The target was a carbonic anhydrase from Euryarchaeota: MIDKFIEGNKRFIAEDFEQDKEHYDQLSQSQSPSVLWIGCSDSRVAPERVTGAKSGEIFVHRNIGNIVPVSDWNFATVLEYAIRHLKVDDIVVCGHSDCGAIKALSGKAGDDAYIPLWLDNAKPAMERAGEKPGTPEGEKEWRRKVEYENVRLQLEHLRVYPIVKWAEKMGKVELHGLYFDLETGDLSKIF

The starting design was a 65-residue minibinder: LNQKILADFIEDTQELEAIQRQTLRARAAVANGSGSKAELEALIEKFRRKRDQIQKKNLAIDDDD

Modelled complex:
């Protein structure tokens, strides 16, 4: 199974790496991304692919539900590096349609050991979206609203980190909410 | 960046992570039949209260005014 990805790397070398050697020579020395991208780990939403970005243009963090936990050591290191060392201009939270994390929030509690408390960081977004409708059609539209509100909520959570609040106040970074629609392929700015 | 604010946030982060560890342990204990669902729910609520406290405190601080 993994061998197909090693084999696919040969196509990357022939079609991209060898065709853009100056770019990859520069990358071998350093990186200068202008964006910190906070996205979902969903396999259908690869940041570089859906944005057309080249390697080196975005600094990527992905997790289940494109969540910014209010206070978290791991997440704080991502923010510190992006802001202090890479000096990114923009921080993006990107949500997406048909999000498994949002479905898990709106469904029955599972037996998972770690996921429920993690998703609790998104629970206020479900409350903000209002009551879940009783019809399948309404439920799909309601989940989209939850996905939007989660992006808004995670942007709020970013501002809880002193380095982010400081950088935004000083005009060093701007915060954005984006949304990727799996049915259309559309990436749009929603906040 | 105000270093006192940062130091306070680091302490808050450590405290929240301690509650998180307690909650994860309590959830595991419920799952294996050795723990109380009531204790788990109390720890989840403690986690939420501390998280809300951190959020409210740090959002309010950015008044250099």
């Amino acid at each position: 199974m993994i061998d197909k990805f090693i084999e696919g790397n040969k196509r990357f070398i022939a079609e991209d790496f060898e065709q853009d050697k100056e770019h990859y020579d520069q990358l071998s020395q350093s990186q200068s991304p202008s964006v910190l991208w906070i996205g979902c780990s969903d396999s259908r939403v690869a940041p570089e692919r859906v944005t057309g970005a080249k390697s080196g243009e975005i600094f990527v963090h992905r997790n289940i539900g494109n969540i910014v936990p209010v206070s978290d050591w791991n997440f704080a290191t991502v923010l510190e590096y992006a802001i202090r060392h890479l000096k990114v201009d923009d921080i993006v939270v990107c949500g997406h349609s048909d999000c498994g994390a949002i479905k898990a929030l709106s469904g029955k509690a599972g037996d998972d050991a770690y996921i429920p408390l993690w998703l609790d960081n998104a629970k206020p977004a479900m409350e903000r979206a209002g009551e879940k409708p009783g019809t399948p059609e309404g439920e799909k539209e309601w989940r989209r609203k939850v996905e939007y509100e989660n992006v808004r909520l995670q942007l709020e959570h970013l501002r809880v980190y002193p380095i982010v609040k400081w950088a935004e106040k000083m005009g060093k970074v701007e915060l954005h909410g984006l949304y990727f629609d799996l049915e259309t392929g559309d990436l749009s700015k929603i906040f | 960046l105000n270093q006192k604010i940062l130091a306070d946030f680091i302490e808050d982060t450590q405290e929240l992570e301690a509650i998180q560890r307690q909650t994860l342990r309590a959830r595991a204990a419920v799952a294996n039949g050795s723990g109380s669902k009531a204790e788990l729910e109390a720890l989840i609520e403690k986690f939420r209260r501390k998280r809300d406290q951190i959020q409210k405190k740090n959002l309010a601080i950015d008044d250099d005014d």

Every structure and outcome here was predicted by computer, and none was tested at the bench.

The first candidate carried p.Asp12Asn/p.Arg27Val, and it underperformed the starting design in silico by a wide margin. In the binder's first helix, Asp12 had only grazed target Ser71, while Arg27 had lain against target Ala113 and Pro116. A short, branched valine probably could not span that distance, but the candidate yielded no reliable complex in which to check.

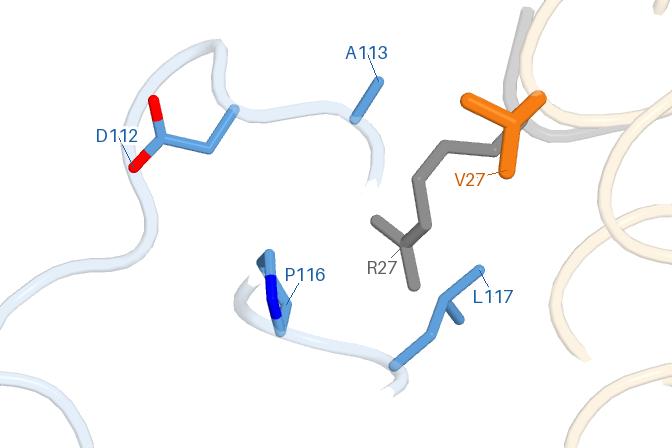
Binder replacement p.Arg27Val is shown with target Asp112, Ala113, Pro116 and Leu117, with the old side chain gray, the new one orange and target residues blue. Throughout, dashed lines are the polar contacts of just the one model drawn; the text counts only contacts that most of the models share.

With p.Ile5Met/p.Phe47Ala, predicted binding was weaker. Methionine took over isoleucine's contact with target Pro162, but alanine in the second helix could not replace the phenyl ring against target Leu117. Binder Gln20 also left Leu117, although binder Leu24 moved onto it. Poorer coverage of that nonpolar side chain was a plausible cost.

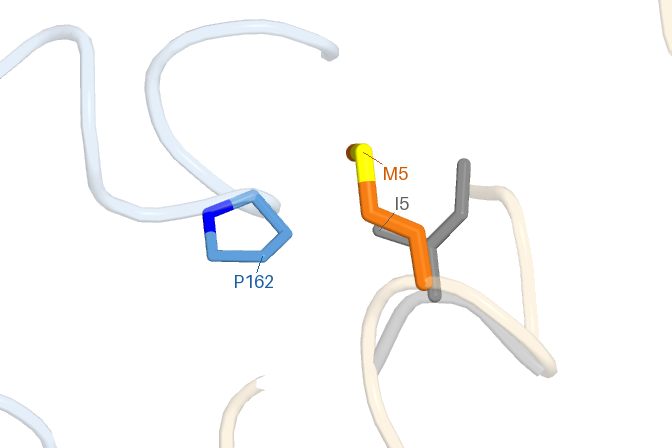
Binder replacement p.Ile5Met is shown beside target Pro162.

Next came p.Phe9Lys/p.Arg51Tyr, whose predicted effect was strongly negative. Binder Phe9 had nestled among target Ser71, Val160, Tyr161 and Pro162, a largely nonpolar site ill suited to a charge. Binder Arg51 had touched target Val70, formed a salt bridge with Asp120 and hydrogen-bonded to Asn121, and tyrosine could not supply its positive charge. Either loss might explain why no credible docking emerged.

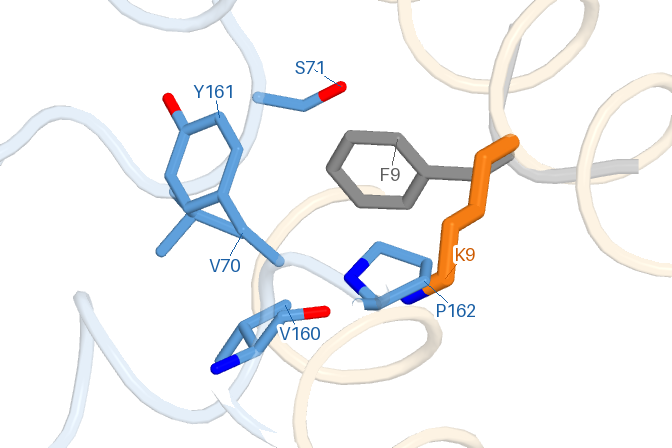
Binder replacement p.Phe9Lys, laid onto the earlier design's pose, is shown with target Val70, Ser71, Val160, Tyr161 and Pro162.

The modelled interaction became much weaker with p.Leu1Ile/p.Asn58Asp. At the binder's N-terminus, isoleucine kept leucine's contacts with target Pro162, Ile163 and Trp166. Aspartate, however, gave up asparagine's contact with target Val160 and its backbone hydrogen bond to Lys165, and neighboring binder Leu59 came away from target Arg159 and Val160. A charge beside Val160 may have unsettled this end of the second helix.

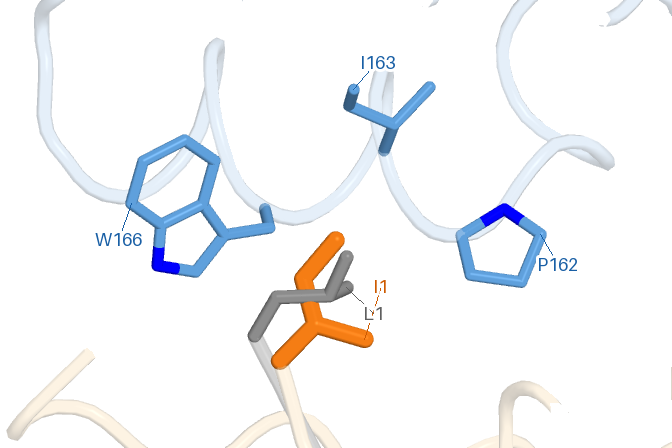
Binder replacement p.Leu1Ile is shown with target Pro162, Ile163 and Trp166.

The candidate p.Phe9Pro/p.Phe47Leu scored far below the parent sequence, still the starting design. It removed the binder's rings from beside target Pro162 and Leu117, and its placement on the target was uncertain. Proline also lacks the backbone NH that a helix uses for hydrogen bonding, so it may have distorted the first helix.

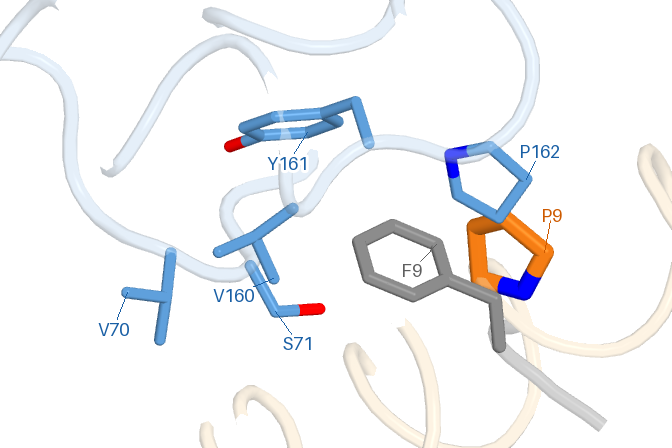
Binder replacement p.Phe9Pro is shown with target Val70, Ser71, Val160, Tyr161 and Pro162.

For p.Phe9Ile/p.Arg48Met, predicted binding was much weaker, again without a dependable complex. Isoleucine was nonpolar but lacked the broad face that phenylalanine had offered target Val160, Tyr161 and Pro162. Methionine removed binder Arg48's salt bridge to target Asp120, along with its unfavorable proximity to target Lys123. Any relief from that repulsion was apparently outweighed.

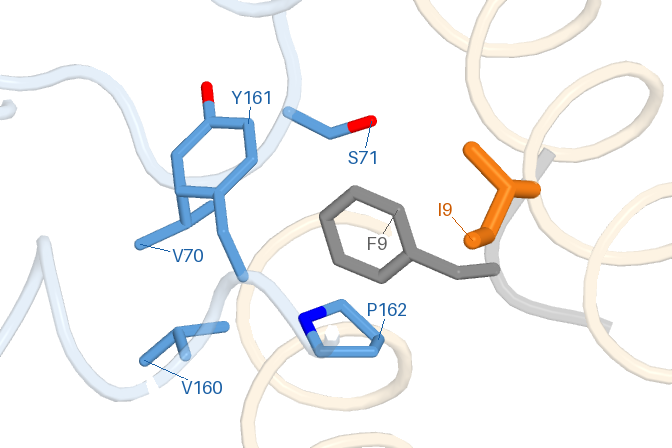
Binder replacement p.Phe9Ile is shown with target Val70, Ser71, Val160, Tyr161 and Pro162.

The pair p.Phe9Glu/p.Thr13Tyr had a large negative predicted effect. Glutamate retained only target Pro162 from the site phenylalanine had filled. Tyrosine touched target Ser71 and Trp73 but lost threonine's hydrogen bond to Ser71, and binder Leu1 lifted off its patch altogether. The shared decline of the Phe9 replacements suggested that the ring anchored this region, though each had come with another change.

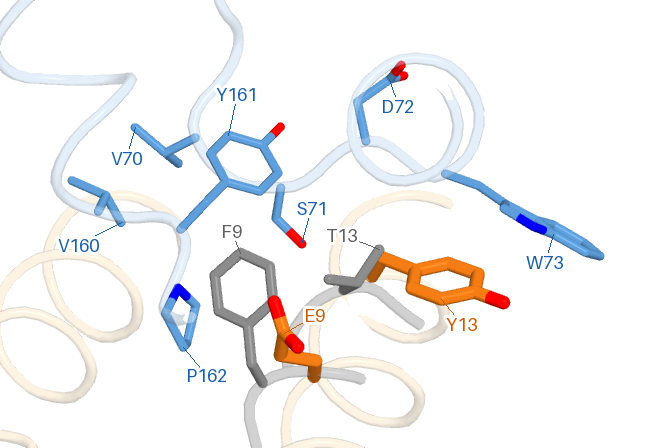
Binder replacements p.Phe9Glu/p.Thr13Tyr are shown with target Val70, Ser71, Asp72, Trp73, Val160, Tyr161 and Pro162.

Where the second helix ran into the binder's tail, p.Ala60Leu/p.Ile61Thr made the modelled interaction weaker. Both original residues had merely brushed target Lys165. Leucine did the same, while threonine gained a backbone hydrogen bond to it. These contacts did not explain the decline.

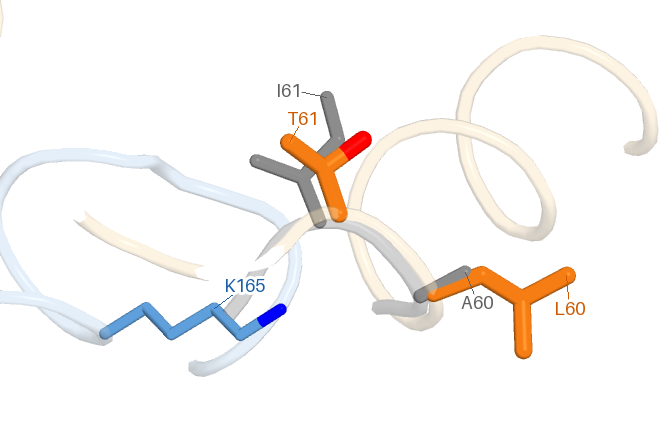
Binder replacements p.Ala60Leu/p.Ile61Thr are shown beside target Lys165.

With p.Leu1Tyr/p.Ile61Asp, the candidate fell far below the parent sequence in silico. Tyrosine preserved the contacts with target Pro162, Ile163 and Trp166, and aspartate stayed at the fringe of target Lys165 without forming a salt bridge. Elsewhere, binder Leu16 left target Ser71, and binder Leu59 lost its backbone hydrogen bond to Lys165. The cost may have lain in these indirect shifts.

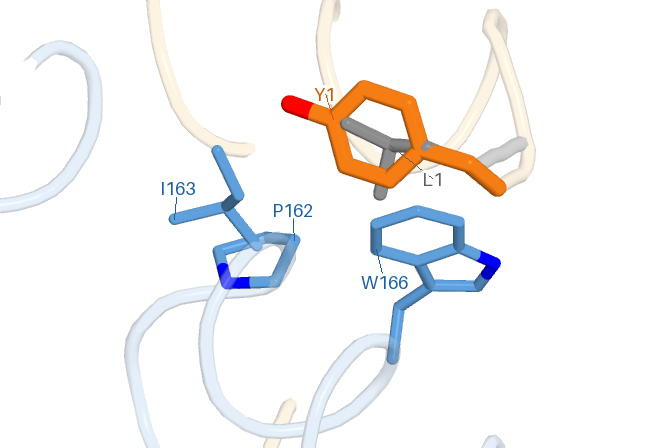
Binder replacement p.Leu1Tyr is shown with target Pro162, Ile163 and Trp166.

The replacements p.Thr23Val/p.Ala31Asn made predicted binding stronger. Valine kept threonine's contact with target Leu117 while exchanging a hydroxyl for a methyl, a natural match for leucine. Binder Ala31 had made no lasting contact, whereas asparagine reached target Asp111 and hydrogen-bonded to its backbone. Either could have helped, and both were carried forward in the new parent sequence.

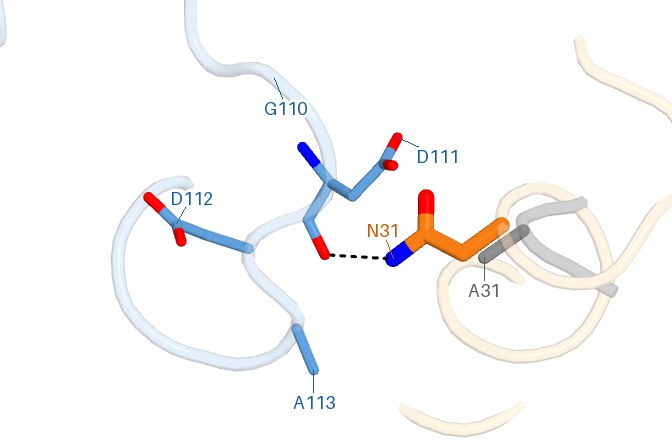
Binder replacement p.Ala31Asn is shown with target Gly110, Asp111, Asp112 and Ala113.

On that background, p.Gln20Phe/p.Leu59Tyr had a strongly negative predicted effect. Binder Gln20 had rested on target Leu117, and binder Leu59 on target Arg159 and Val160, with a backbone hydrogen bond to Lys165. Rigid rings may have fitted these spaces poorly, but no trustworthy complex was available to show it.

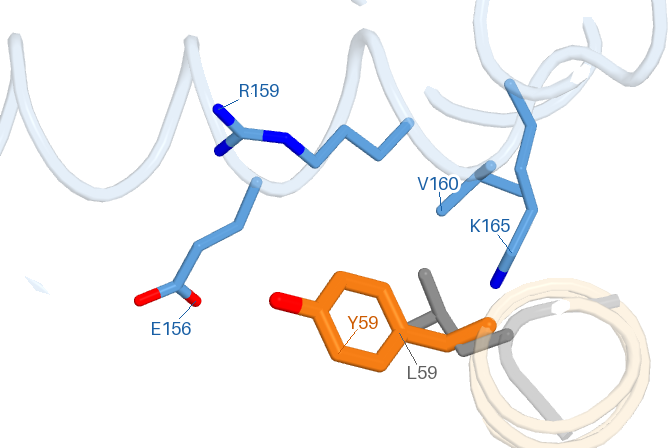
Binder replacement p.Leu59Tyr is shown with target Glu156, Arg159, Val160 and Lys165.

The candidate p.Glu11Arg/p.Asn31Leu scored about level with the parent sequence and was not kept. Binder position 11 stayed clear of the target with either charge. Leucine gave up the hydrogen bond to target Asp111 but lay against both Asp111 and Ala113, suggesting that nonpolar contact could stand in for that bond.

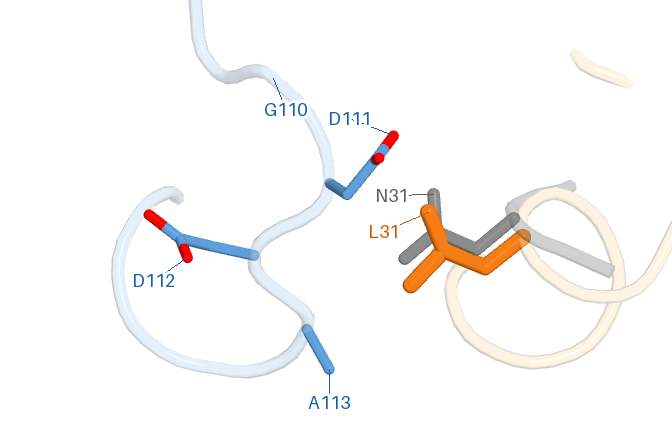
Binder replacement p.Asn31Leu is shown with target Gly110, Asp111, Asp112 and Ala113.

Predicted binding was essentially unchanged by p.Asn31Phe/p.Phe47Trp, so the parent sequence stayed. Phenylalanine, like leucine, traded the hydrogen bond for contact with target Asp111 and Ala113. Tryptophan still covered target Leu117 and extended to Asp120, while binder Arg51 exchanged its hydrogen bond with target Asn121 for one with the Asp120 backbone. Both sites seemed to have room for larger rings, without a net gain.

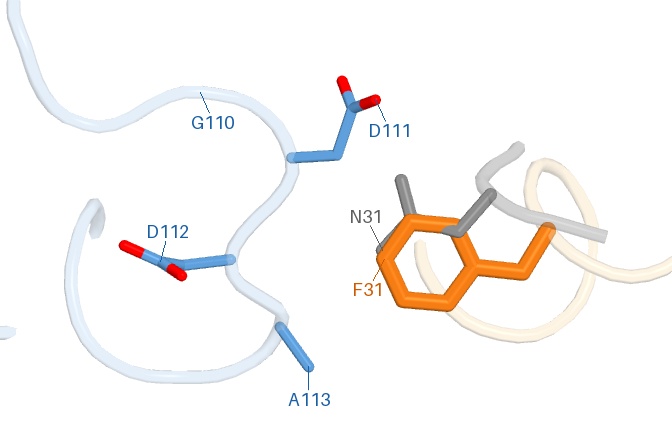
Binder replacement p.Asn31Phe is shown with target Gly110, Asp111, Asp112 and Ala113.

With p.Arg48Lys/p.Gln55His, the modelled interaction got much weaker. Histidine kept glutamine's contact with target Val160 and added a hydrogen bond to Glu156. Lysine, though still positive, hardly reached target Asp120, so that salt bridge disappeared, and binder Arg51 lost its bond to target Asn121. Arginine's longer reach and forked tip may have mattered more than charge alone.

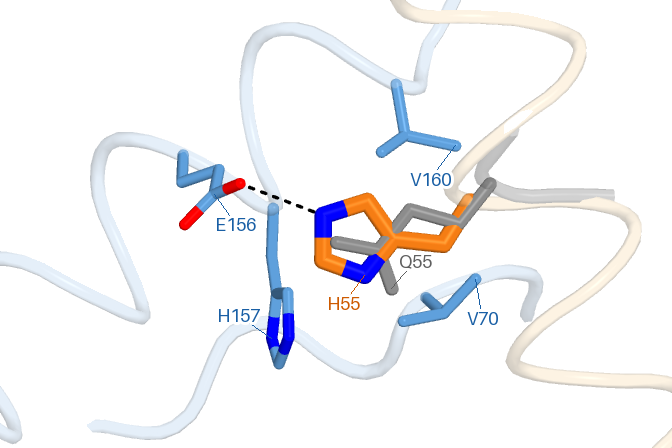
Binder replacement p.Gln55His is shown with target Val70, Glu156, His157 and Val160.

The candidate p.Asn31Asp/p.Leu59Ala greatly underperformed the parent sequence in silico. Aspartate lost the hydrogen bond and nearly all contact with target Asp111, plausibly repelled by this acidic loop. Alanine kept the backbone bond to target Lys165 but no longer reached Arg159 or Val160. Together with the tyrosine candidate, this hinted that binder position 59 suited a medium-sized nonpolar residue.

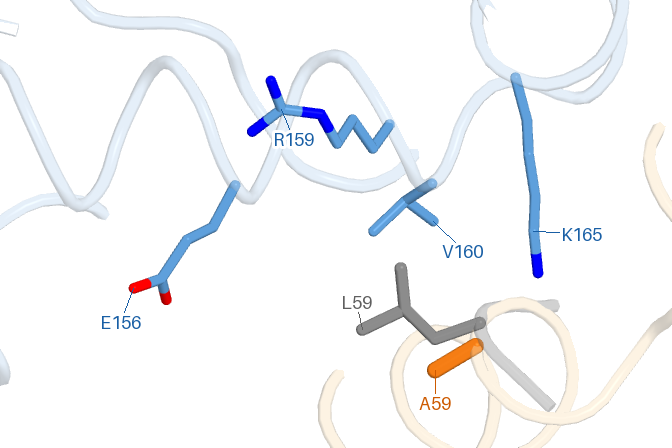
Binder replacement p.Leu59Ala is shown with target Glu156, Arg159, Val160 and Lys165.

For p.Gln55Met/p.Asp63Phe, the predicted effect was positive. Where glutamine had touched only target Val160, flexible, nonpolar methionine also reached Val70 and His157. In the binder's tail, aspartate's backbone hydrogen bond to target Lys169 gave way to a phenyl ring against Lys165 and Trp166, and the first helix rearranged its bonds to target Ser71. Added nonpolar contact at either position could explain the gain, and this candidate became the parent sequence.

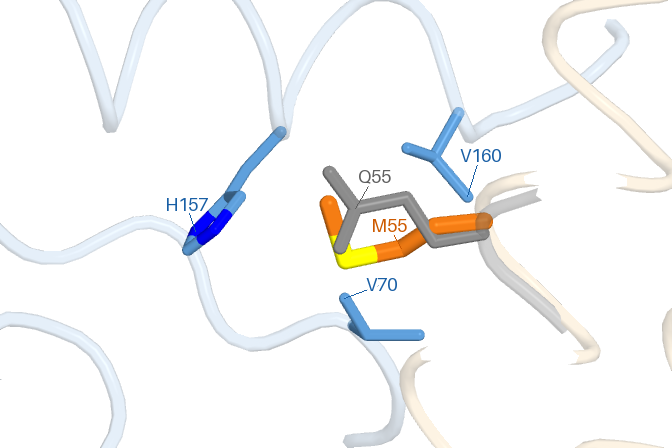
Binder replacement p.Gln55Met is shown with target Val70, His157 and Val160.

Predicted binding was much weaker with p.Val23Ser/p.Phe63Trp. Small, polar serine all but lost valine's contact with target Leu117. Tryptophan kept target Lys165 and Trp166 and spread onto Pro162 and Lys169. Uncovering Leu117 was a plausible cause, although the bulkier ring could not be ruled out.

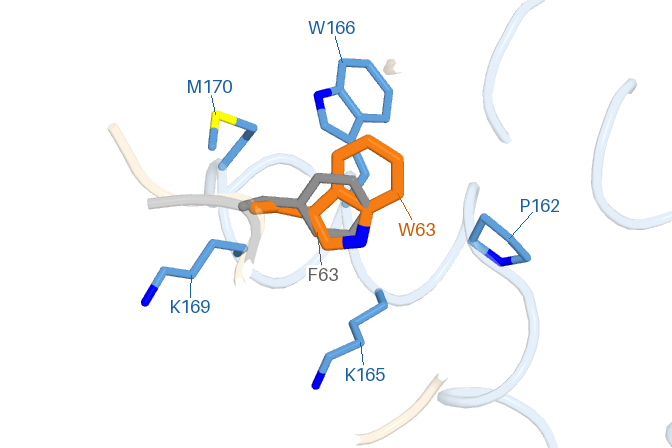
Binder replacement p.Phe63Trp is shown with target Pro162, Lys165, Trp166, Lys169 and Met170.

The best design overall was therefore p.Thr23Val/p.Ala31Asn/p.Gln55Met/p.Asp63Phe, which scored far above the starting design in silico and had a confidently modelled interface.

Its sequence was: LNQKILADFIEDTQELEAIQRQVLRARAAVNNGSGSKAELEALIEKFRRKRDQIMKKNLAIDFDD

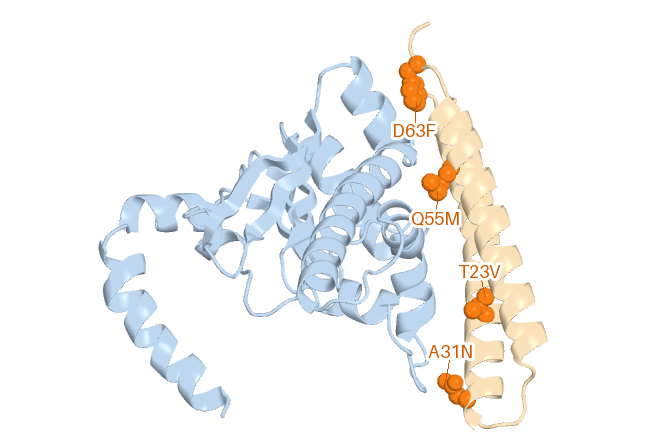
The whole final complex is shown with the target pale blue, the binder pale orange and the side chains that differ from the start as orange spheres.

Since replacements always came in pairs, the preference at any one position remained an inference. The predictions favored nonpolar cover over the target surface from Val160 to Trp166: phenylalanine at binder position 9, flanked by Leu1 and Ile5, with methionine at 55, leucine at 59 and phenylalanine at 63. Around target Leu117, they favored valine at binder position 23 and an aromatic ring at 47. They also favored keeping binder Arg48 and Arg51 for salt bridges to target Asp120, Arg27 against target Ala113 and Pro116, and neutral Asn58 beside target Val160. Binder position 31 accepted asparagine, leucine or phenylalanine against target Asp111.

The predictions argued against replacing binder Phe9, shortening the arginines, shrinking positions 23, 47 or 59, putting rings at 20 and 59 together, and introducing aspartate at 31, 58 or 61. An extra hydrogen bond or a larger ring did not reliably strengthen predicted binding, and the favored candidates were those that added contact while keeping the nonpolar patches covered and the salt bridges to target Asp120 intact.